Editing a minibinder against ribosome-binding factor A

The starting design was a 63-residue, three-helix minibinder that rested its first and third helices against ribosome-binding factor A from Bacteroidota. All structures and outcomes here were computed, and none was confirmed by experiment.

Target sequence: MSIAVTCSPMTGSTRQQRVAKLIQKEMSDIFQRDRRGLLDNAFLSIAEVRVSPDLSVAKLYISMMLVKDKQALLAKINDHKKEFRKLLGDKVGKQLRIVPEIVFYVDEVEENAQKLDDIINNLNIPPTE

Starting binder: GNDDKEIFEEYMKEFVKAWRNGRPELALKILKELLEQIEDEELRREVEKFIRFMKKYIEIMEQ

Folding the sequences together gives this model.
């Protein structure tokens, strides 16, 4: 899907939804491909993106699996948000005239299911090379 | 039982490989096969969480 910024009026909710879906897809791919090790080999995807009406800011809500301390990882991700925005811009710069500023949050929908650490700690799962 | 834990570990190693190799549909298939192989309710609930995560990821990438 290609999203063009034009001088013609567009409905804000449709335009926001298209930008949000684009960012969600591309940032999920960026997180999955994180070969620099910034994400501690966590299973991450972008569960939701909320874009401001003027398209200047995007709030990205991260679904996290295999993460012992989600708030600590979130803080690390936000400390590197400039780098993630640059990666996003490389993927979407032809589709968006202006790449929004990005801020990351934890998606809390799955939070109450935290017995995973006990099970995984007893597994010998090799690290990513 | 002991068998469920060993089965879980074997399948989860293959799941992690499939995920890291960019094969999310294979990763999901591995989890579904794992669910068929185990009876322990706590392990089944954890596998269901991974299945939900993988289904959502695939949905995002197909949009």
């Amino acid at each position: 899907m290609s999203i063009a910024v034009t001088c013609s009026p567009m409905t804000g909710s449709t335009r926001q939804q298209r930008v949000a879906k684009l960012i969600q897809k591309e940032m999920s791919d960026i997180f999955q491909r994180d070969r620099r090790g910034l994400l501690d080999n966590a299973f991450l995807s972008i569960a939701e993106v909320r874009v401001s009406p003027d398209l200047s800011v995007a709030k990205l809500y991260i679904s996290m699996m295999l993460v012992k301390d989600k708030q600590a990882l979130l803080a690390k991700i936000n400390d590197h948000k400039k780098e993630f925005r640059k990666l996003l811009g490389d993927k979407v710069g032809k589709q968006l005239r202006i790449v929004p500023e990005i801020v990351f949050y934890v998606d809390e929908v799955e939070e109450n299911a935290q017995k995973l650490d006990d099970i995984i700690n007893n597994l010998n799962i090799p690290p990513t090379e | 039982g002991n068998d469920d834990k060993e089965i879980f570990e074997e399948y989860m190693k293959e799941f992690v490989k499939a995920w890291r190799n960019g094969r999310p549909e294979l990763a999901l298939k591995i989890l579904k096969e794992l669910l068929e192989q185990i009876e322990d309710e706590e392990l089944r609930r954890e596998v269901e969480k991974f299945i939900r995560f993988m289904k959502k990821y695939i949905e995002i990438m197909e949009q």

On the binder's first helix, Phe15 and Trp19 met target Phe43, while Phe8, Glu9 and Val16 lay along the target's C-terminal stretch. The third helix set Phe50 and Phe53 against the target's strands around Met65. It then ran on to place Tyr57, Ile60 and Met61 beside the target helix that carries Gln24, Ser28 and Gln32. Each mutant was made from the best design so far, called the baseline.

Introduced into the third helix, K49S was predicted to be neutral for binding. The lysine had only grazed target Met65 and Ala113, whereas the serine formed a hydrogen bond with target Asn112. Binder Glu9 and Glu46 lost their packing elsewhere, perhaps cancelling that gain, and the edit was not kept.

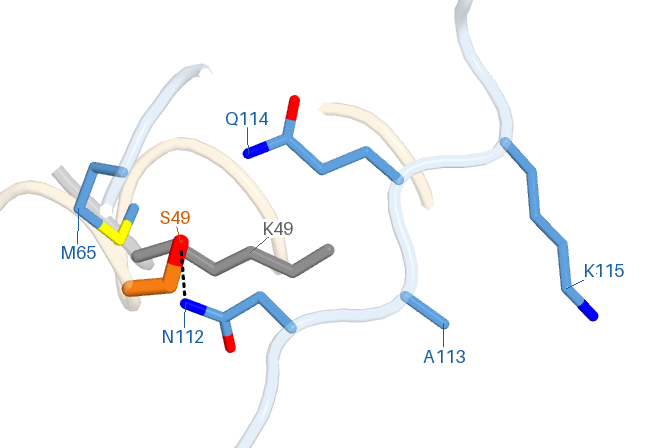
K49S near target Met65, Asn112 and Ala113, with the old side chain in gray, the new one in orange and target residues in blue. The close-ups each come from a single predicted structure, whose polar contacts are dashed; the text follows the consensus of the predictions, so the two can differ.

W19F, in the first helix, left the modelled hold on the target looser than the baseline's. The tryptophan had leaned on target Gln32 and Phe43 and made a backbone hydrogen bond with Gln32. A smaller ring may fill that space poorly, but the mutant could not be placed reliably enough to tell. Trp19 stayed.

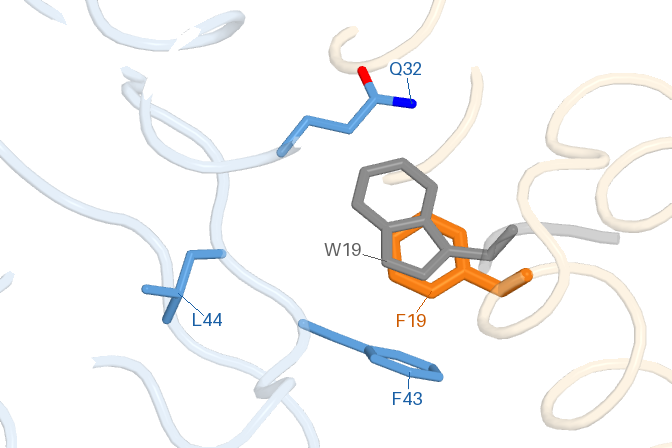
W19F beside target Gln32, Phe43 and Leu44.

The mutant with F53M and K56E was expected to bind less strongly and was dropped. In the third helix, Phe53 had covered target Phe43, Leu44, Ser45 and Met65, while Lys56 only brushed target Ala47. No dependable binding position emerged. Losing a flat ring against the strands is a plausible cause, though the charge reversal may have contributed.

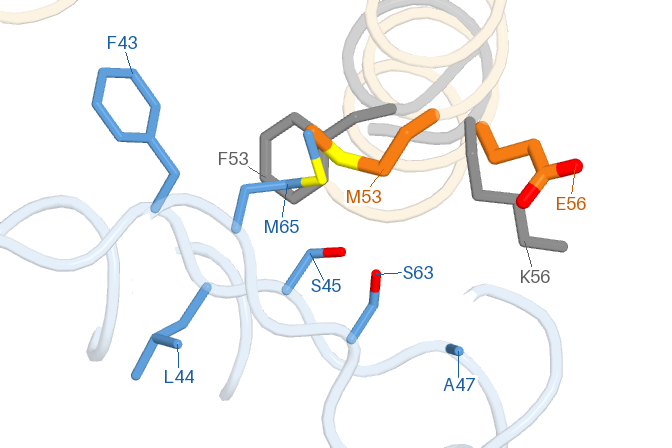
F53M and K56E laid onto the earlier design's pose, near target Phe43, Ser45, Ala47 and Met65.

Together, R20H and F50L were a predicted improvement for binding and formed the new baseline. At the end of the first helix, His20 kept the backbone hydrogen bond with target Arg35 but gave up the arginine's contact with target Thr128. In the third, Leu50 still met target Met65 and Leu66 but no longer reached Leu116. These contacts do not explain the gain, and neither edit can be credited alone.

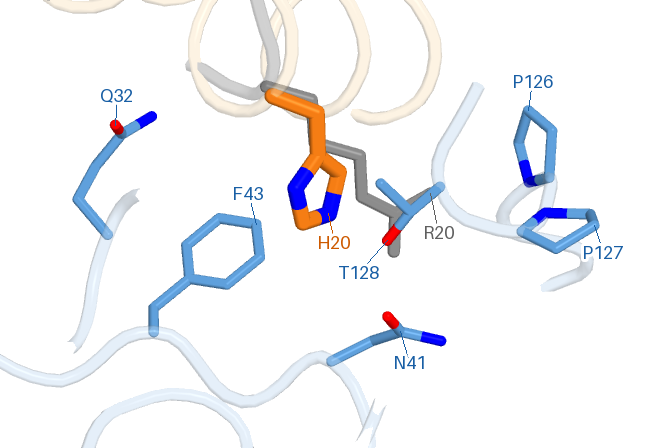
R20H among target Gln32, Asn41, Phe43 and Thr128.

Made on this new baseline, W19F left the computed grip far looser and was discarded. The tryptophan's contacts with target Gln32 and Phe43 again gave way to an uncertain placement. Losses on two backgrounds suggest that the site needs the broad indole ring, and that being aromatic is not enough.

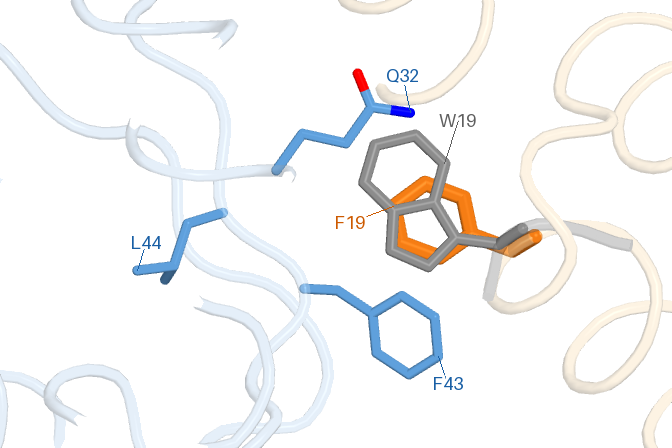
W19F with target Gln32, Phe43 and Leu44 around it.

The mutant combining L43Y and F53Y was predicted to bind far less strongly and was set aside. Binder Leu43, early in the third helix, had rested on target Ile119, and Phe53 had sat on the strands. Both edits added bulk and a hydroxyl where nonpolar side chains had been packed. Either might have disturbed the fit, but there was no trustworthy arrangement to inspect.

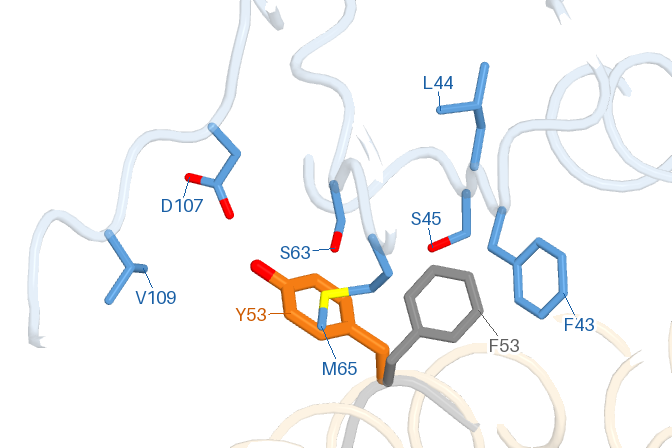
F53Y laid onto the earlier design's pose, against target Phe43, Ser45, Ser63 and Met65.

Placed in the third helix, Y57H improved modelled binding and was carried forward. Like the tyrosine, the histidine lay against target Ser28 and Gln32, but it also reached Ser45 and formed hydrogen bonds with Gln32 and Ser45. Its compact ring, able to donate and accept such bonds, seems suited to this polar spot between helix and strand. The binder also shifted, bringing its Glu42 onto target Ile119 and its Met61 onto target Ser28, while its Ile60 and Met61 left target Lys25.

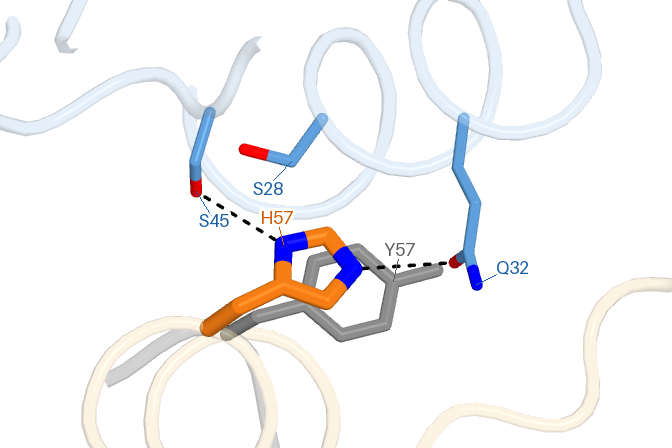
Y57H beside target Ser28, Gln32 and Ser45.

I60E left the predicted hold far looser, so the baseline stood. Ile60, near the end of the third helix, had nestled against target Gln24, and with glutamate the binder found no convincing position. A charged group is probably a poor substitute for that hydrocarbon surface, even beside a polar target residue.

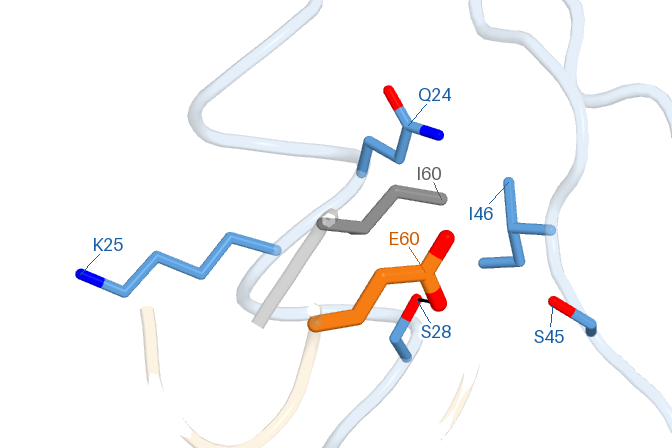
I60E near target Gln24, Lys25 and Ile46.

The mutant carrying E46D and I60N was expected to bind far more weakly and was not kept. In the third helix, Glu46 had lain along target Lys115, Leu116 and Ile119, and Ile60 against target Gln24. The new contacts could not be established. Aspartate has less reach, but the result also fits the idea that position 60 tolerates polar groups badly.

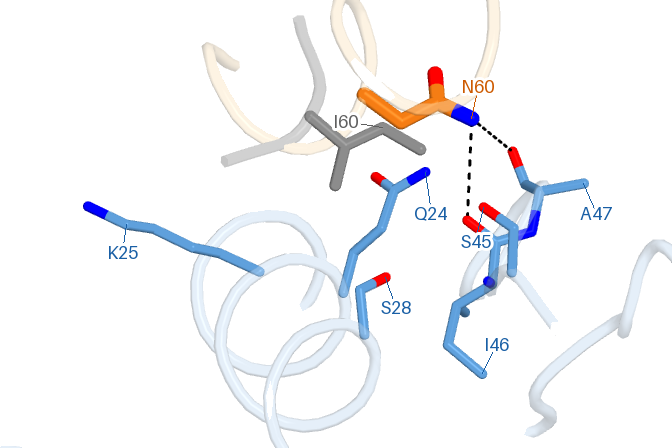
I60N near target Gln24, Ser28 and Ile46.

Introduced into the second helix, P24S was a computed improvement for binding and joined the baseline. The proline had scarcely reached target Gln32, whereas the serine made a hydrogen bond with it. The gain plausibly came from giving another polar partner to a glutamine already engaged by binder Trp19 and His57.

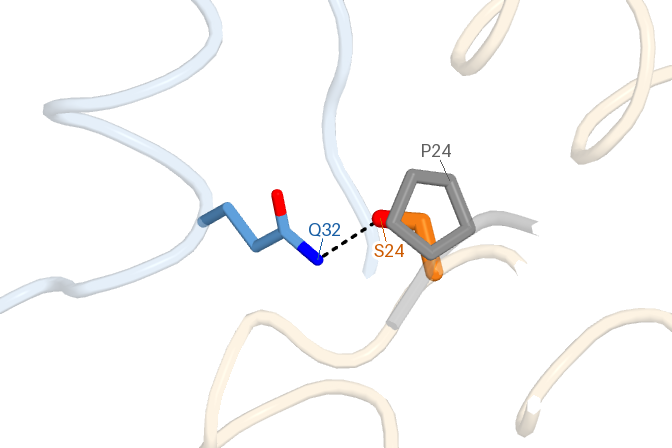
P24S next to target Gln32.

V16S with K49R tightened the modelled hold, and both edits were kept. In the first helix, Ser16 touched target Phe43 as the valine had, and in the third, Arg49 skimmed target Met65 much like the lysine. The new contact lay elsewhere, between binder Met12 and target Phe43. The first helix may have settled more snugly, but which edit mattered is unknown.

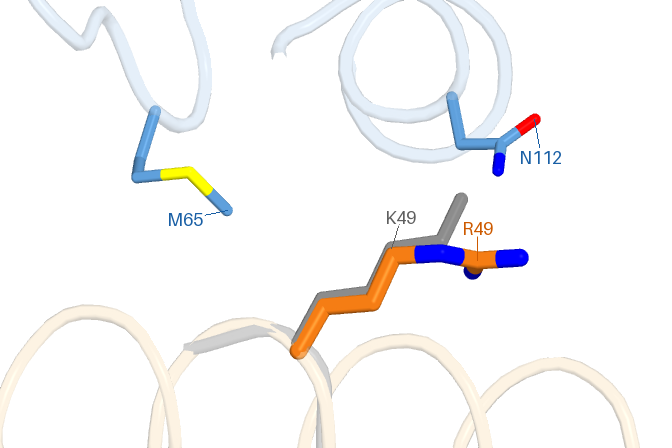
K49R near target Met65 and Asn112, with the old binder laid onto the new pose.

The mutant with E46V and Q63N was predicted to bind about as strongly as the baseline, which stayed unchanged. Val46 met target Ile119 where the glutamate had met Leu116. At the binder's tip, Asn63 lost the glutamine's backbone hydrogen bond with target Lys25 and kept only a faint contact. Neither original contact appeared essential.

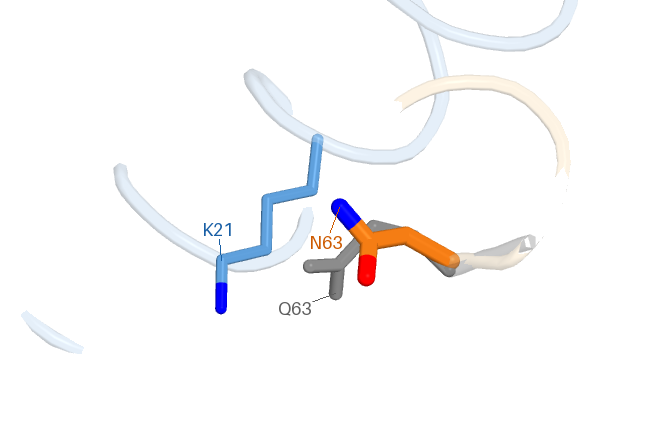
Q63N beside target Lys21.

As a pair, I60N and M61W were a large setback for predicted binding and were rejected. Asn60 still touched target Gln24, and Trp61 kept the methionine's contacts with target Lys25 and Asp29 but lost Ser28. Backbone hydrogen bonds also vanished between binder Asn21 and target Arg33, and between binder Gln63 and target Lys25. Polarity at 60, bulk at 61 or both may have unseated the binder along this target helix.

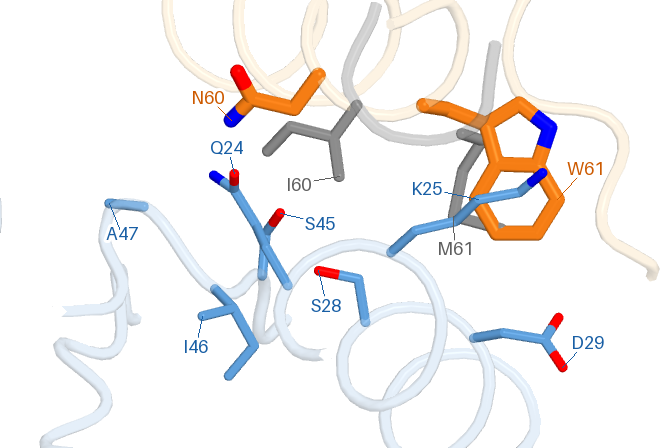
I60N and M61W along target Gln24, Lys25, Ser28 and Asp29.

E9H with F53Y left the computed hold far looser, and neither was retained. In the first helix, His9 lost the glutamate's contact with target Leu123. Tyr53 kept target Met65 and reached Glu110, but came away from Phe43, Leu44, Ser45 and Ser63. The hydroxyl may be hard to accommodate against the strands, although F53Y was never tested alone.

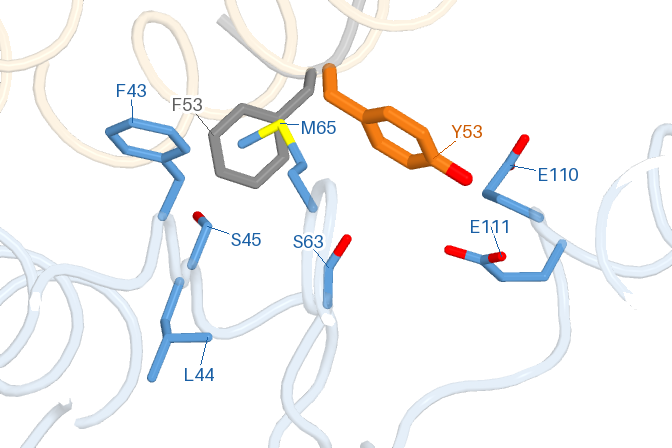
F53Y among target Phe43, Ser45, Met65 and Glu110.

The mutant bearing K5E and N21G was expected to bind about as well as the baseline and was not adopted. Early in the first helix, Glu5 gave up the lysine's contact with target Leu123. At the other end, Gly21 preserved the asparagine's hydrogen bond with target Arg33, which makes sense for a bond formed through the backbone.

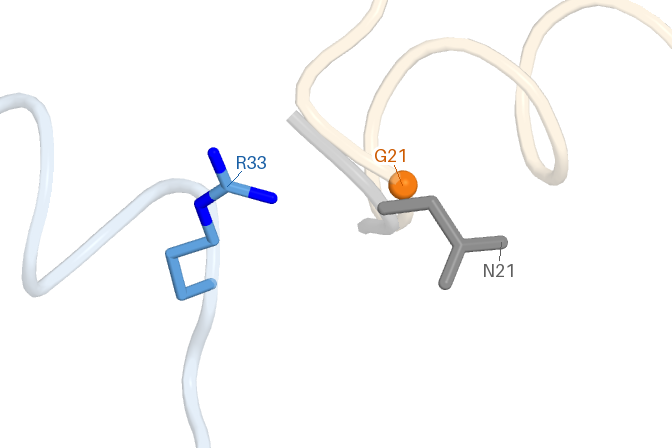
N21G beside target Arg33.

Introduced together, I60Y and Q63E were a large setback for modelled binding and were dropped. Tyr60 kept target Gln24 and added Ile46 and Ala47. Glu63 traded the backbone hydrogen bond with target Lys25 for packing and a salt bridge with target Lys21. The added contacts do not explain the loss, though tyrosine may simply be too large or polar for the isoleucine's place.

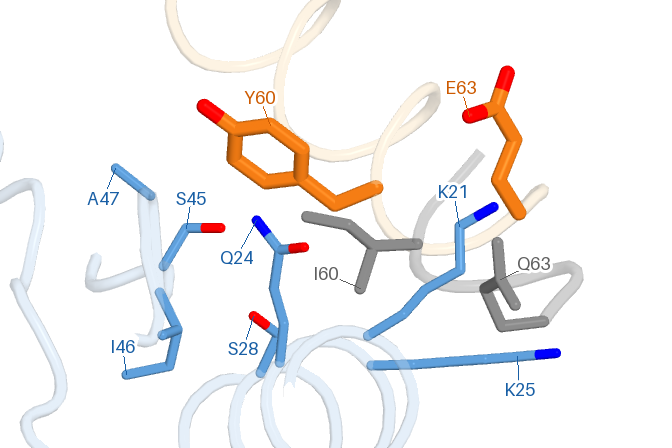
I60Y and Q63E near target Lys21, Gln24, Lys25, Ile46 and Ala47.

E9A left the predicted hold about as it was and was not carried forward. Alanine rested on target Leu123 just as the glutamate had, and neighboring binder Phe8 picked up target Ile119. The negative charge apparently contributed little against this nonpolar stretch.

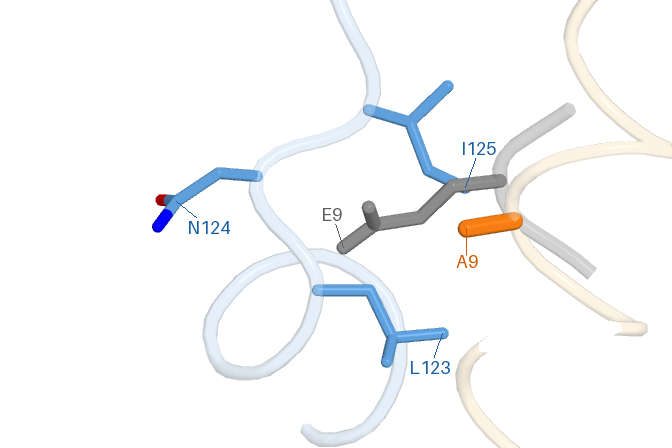
E9A beside target Leu123, Asn124 and Ile125.

The R45K mutant was computed to bind about as strongly, so the baseline remained. In the third helix, Arg45 had no consistent partner on the target, and the lysine only just reached target Asn121. Exchanging one positive side chain for another at the rim would be expected to matter little.

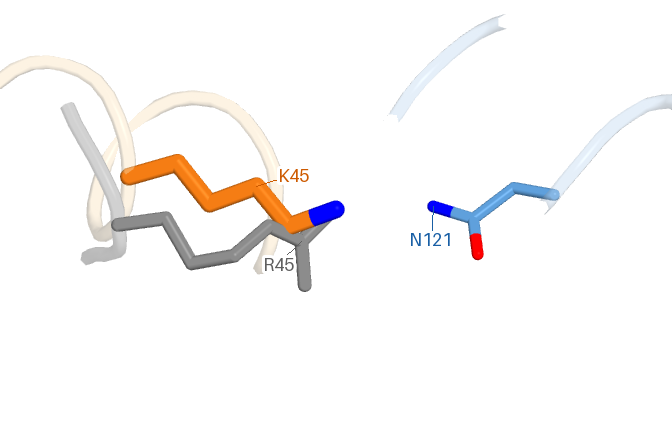
R45K near target Asn121.

In combination, K5E and K29R were neutral for predicted binding and were left out. Glu5 again lost the lysine's contact with target Leu123, while position 29 in the second helix made no lasting contact as either lysine or arginine. This was a further sign that binder Lys5 was dispensable.

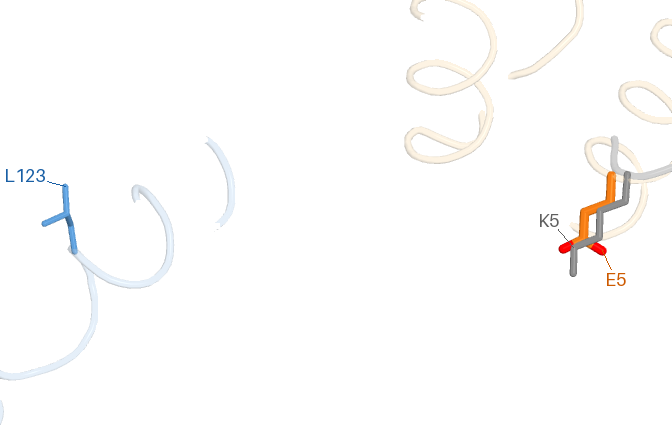
K5E near target Leu123.

The best design overall carried V16S, R20H, P24S, K49R, F50L and Y57H. It had a confidently modelled interface and was predicted to bind far better than the starting design.

Final binder: GNDDKEIFEEYMKEFSKAWHNGRSELALKILKELLEQIEDEELRREVERLIRFMKKHIEIMEQ

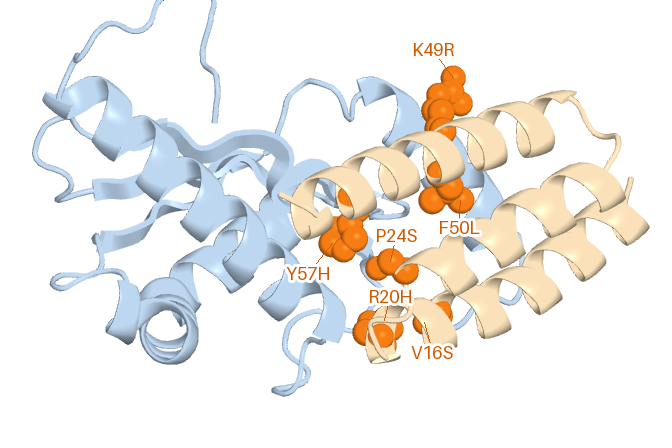
The whole final complex, with the target in pale blue, the binder in pale orange and the side chains that differ from the start as orange spheres.

The predictions favored a binder that covers the target's Phe43 and Met65 with well-fitted nonpolar side chains. That meant tryptophan at binder position 19 and phenylalanine at 53, with Met12, Phe15 and Leu50 around them. Beside this patch they favored compact hydrogen-bonding residues: histidine at 57 to link target Gln32 and Ser45, and serine at 24 as another partner for Gln32. Along the target helix, isoleucine at 60 and methionine at 61 remained the preferred pair. Binder Ser16, His20, Arg49 and Leu50 arrived in paired edits, so their individual value is unresolved.

The predictions argued against shrinking binder Trp19 to phenylalanine or putting glutamate at 60. Every mutant that replaced Phe53, put asparagine or tyrosine at 60, or enlarged Met61 also fared worse, though always with a second edit present. Binder positions 5, 9, 21, 29 and 45 tolerated the changes tried, as did position 46 with valine and 63 with asparagine. Extra contacts alone did not ensure better predicted binding, which seemed to depend more on matching side-chain size and polarity at the center of the interface.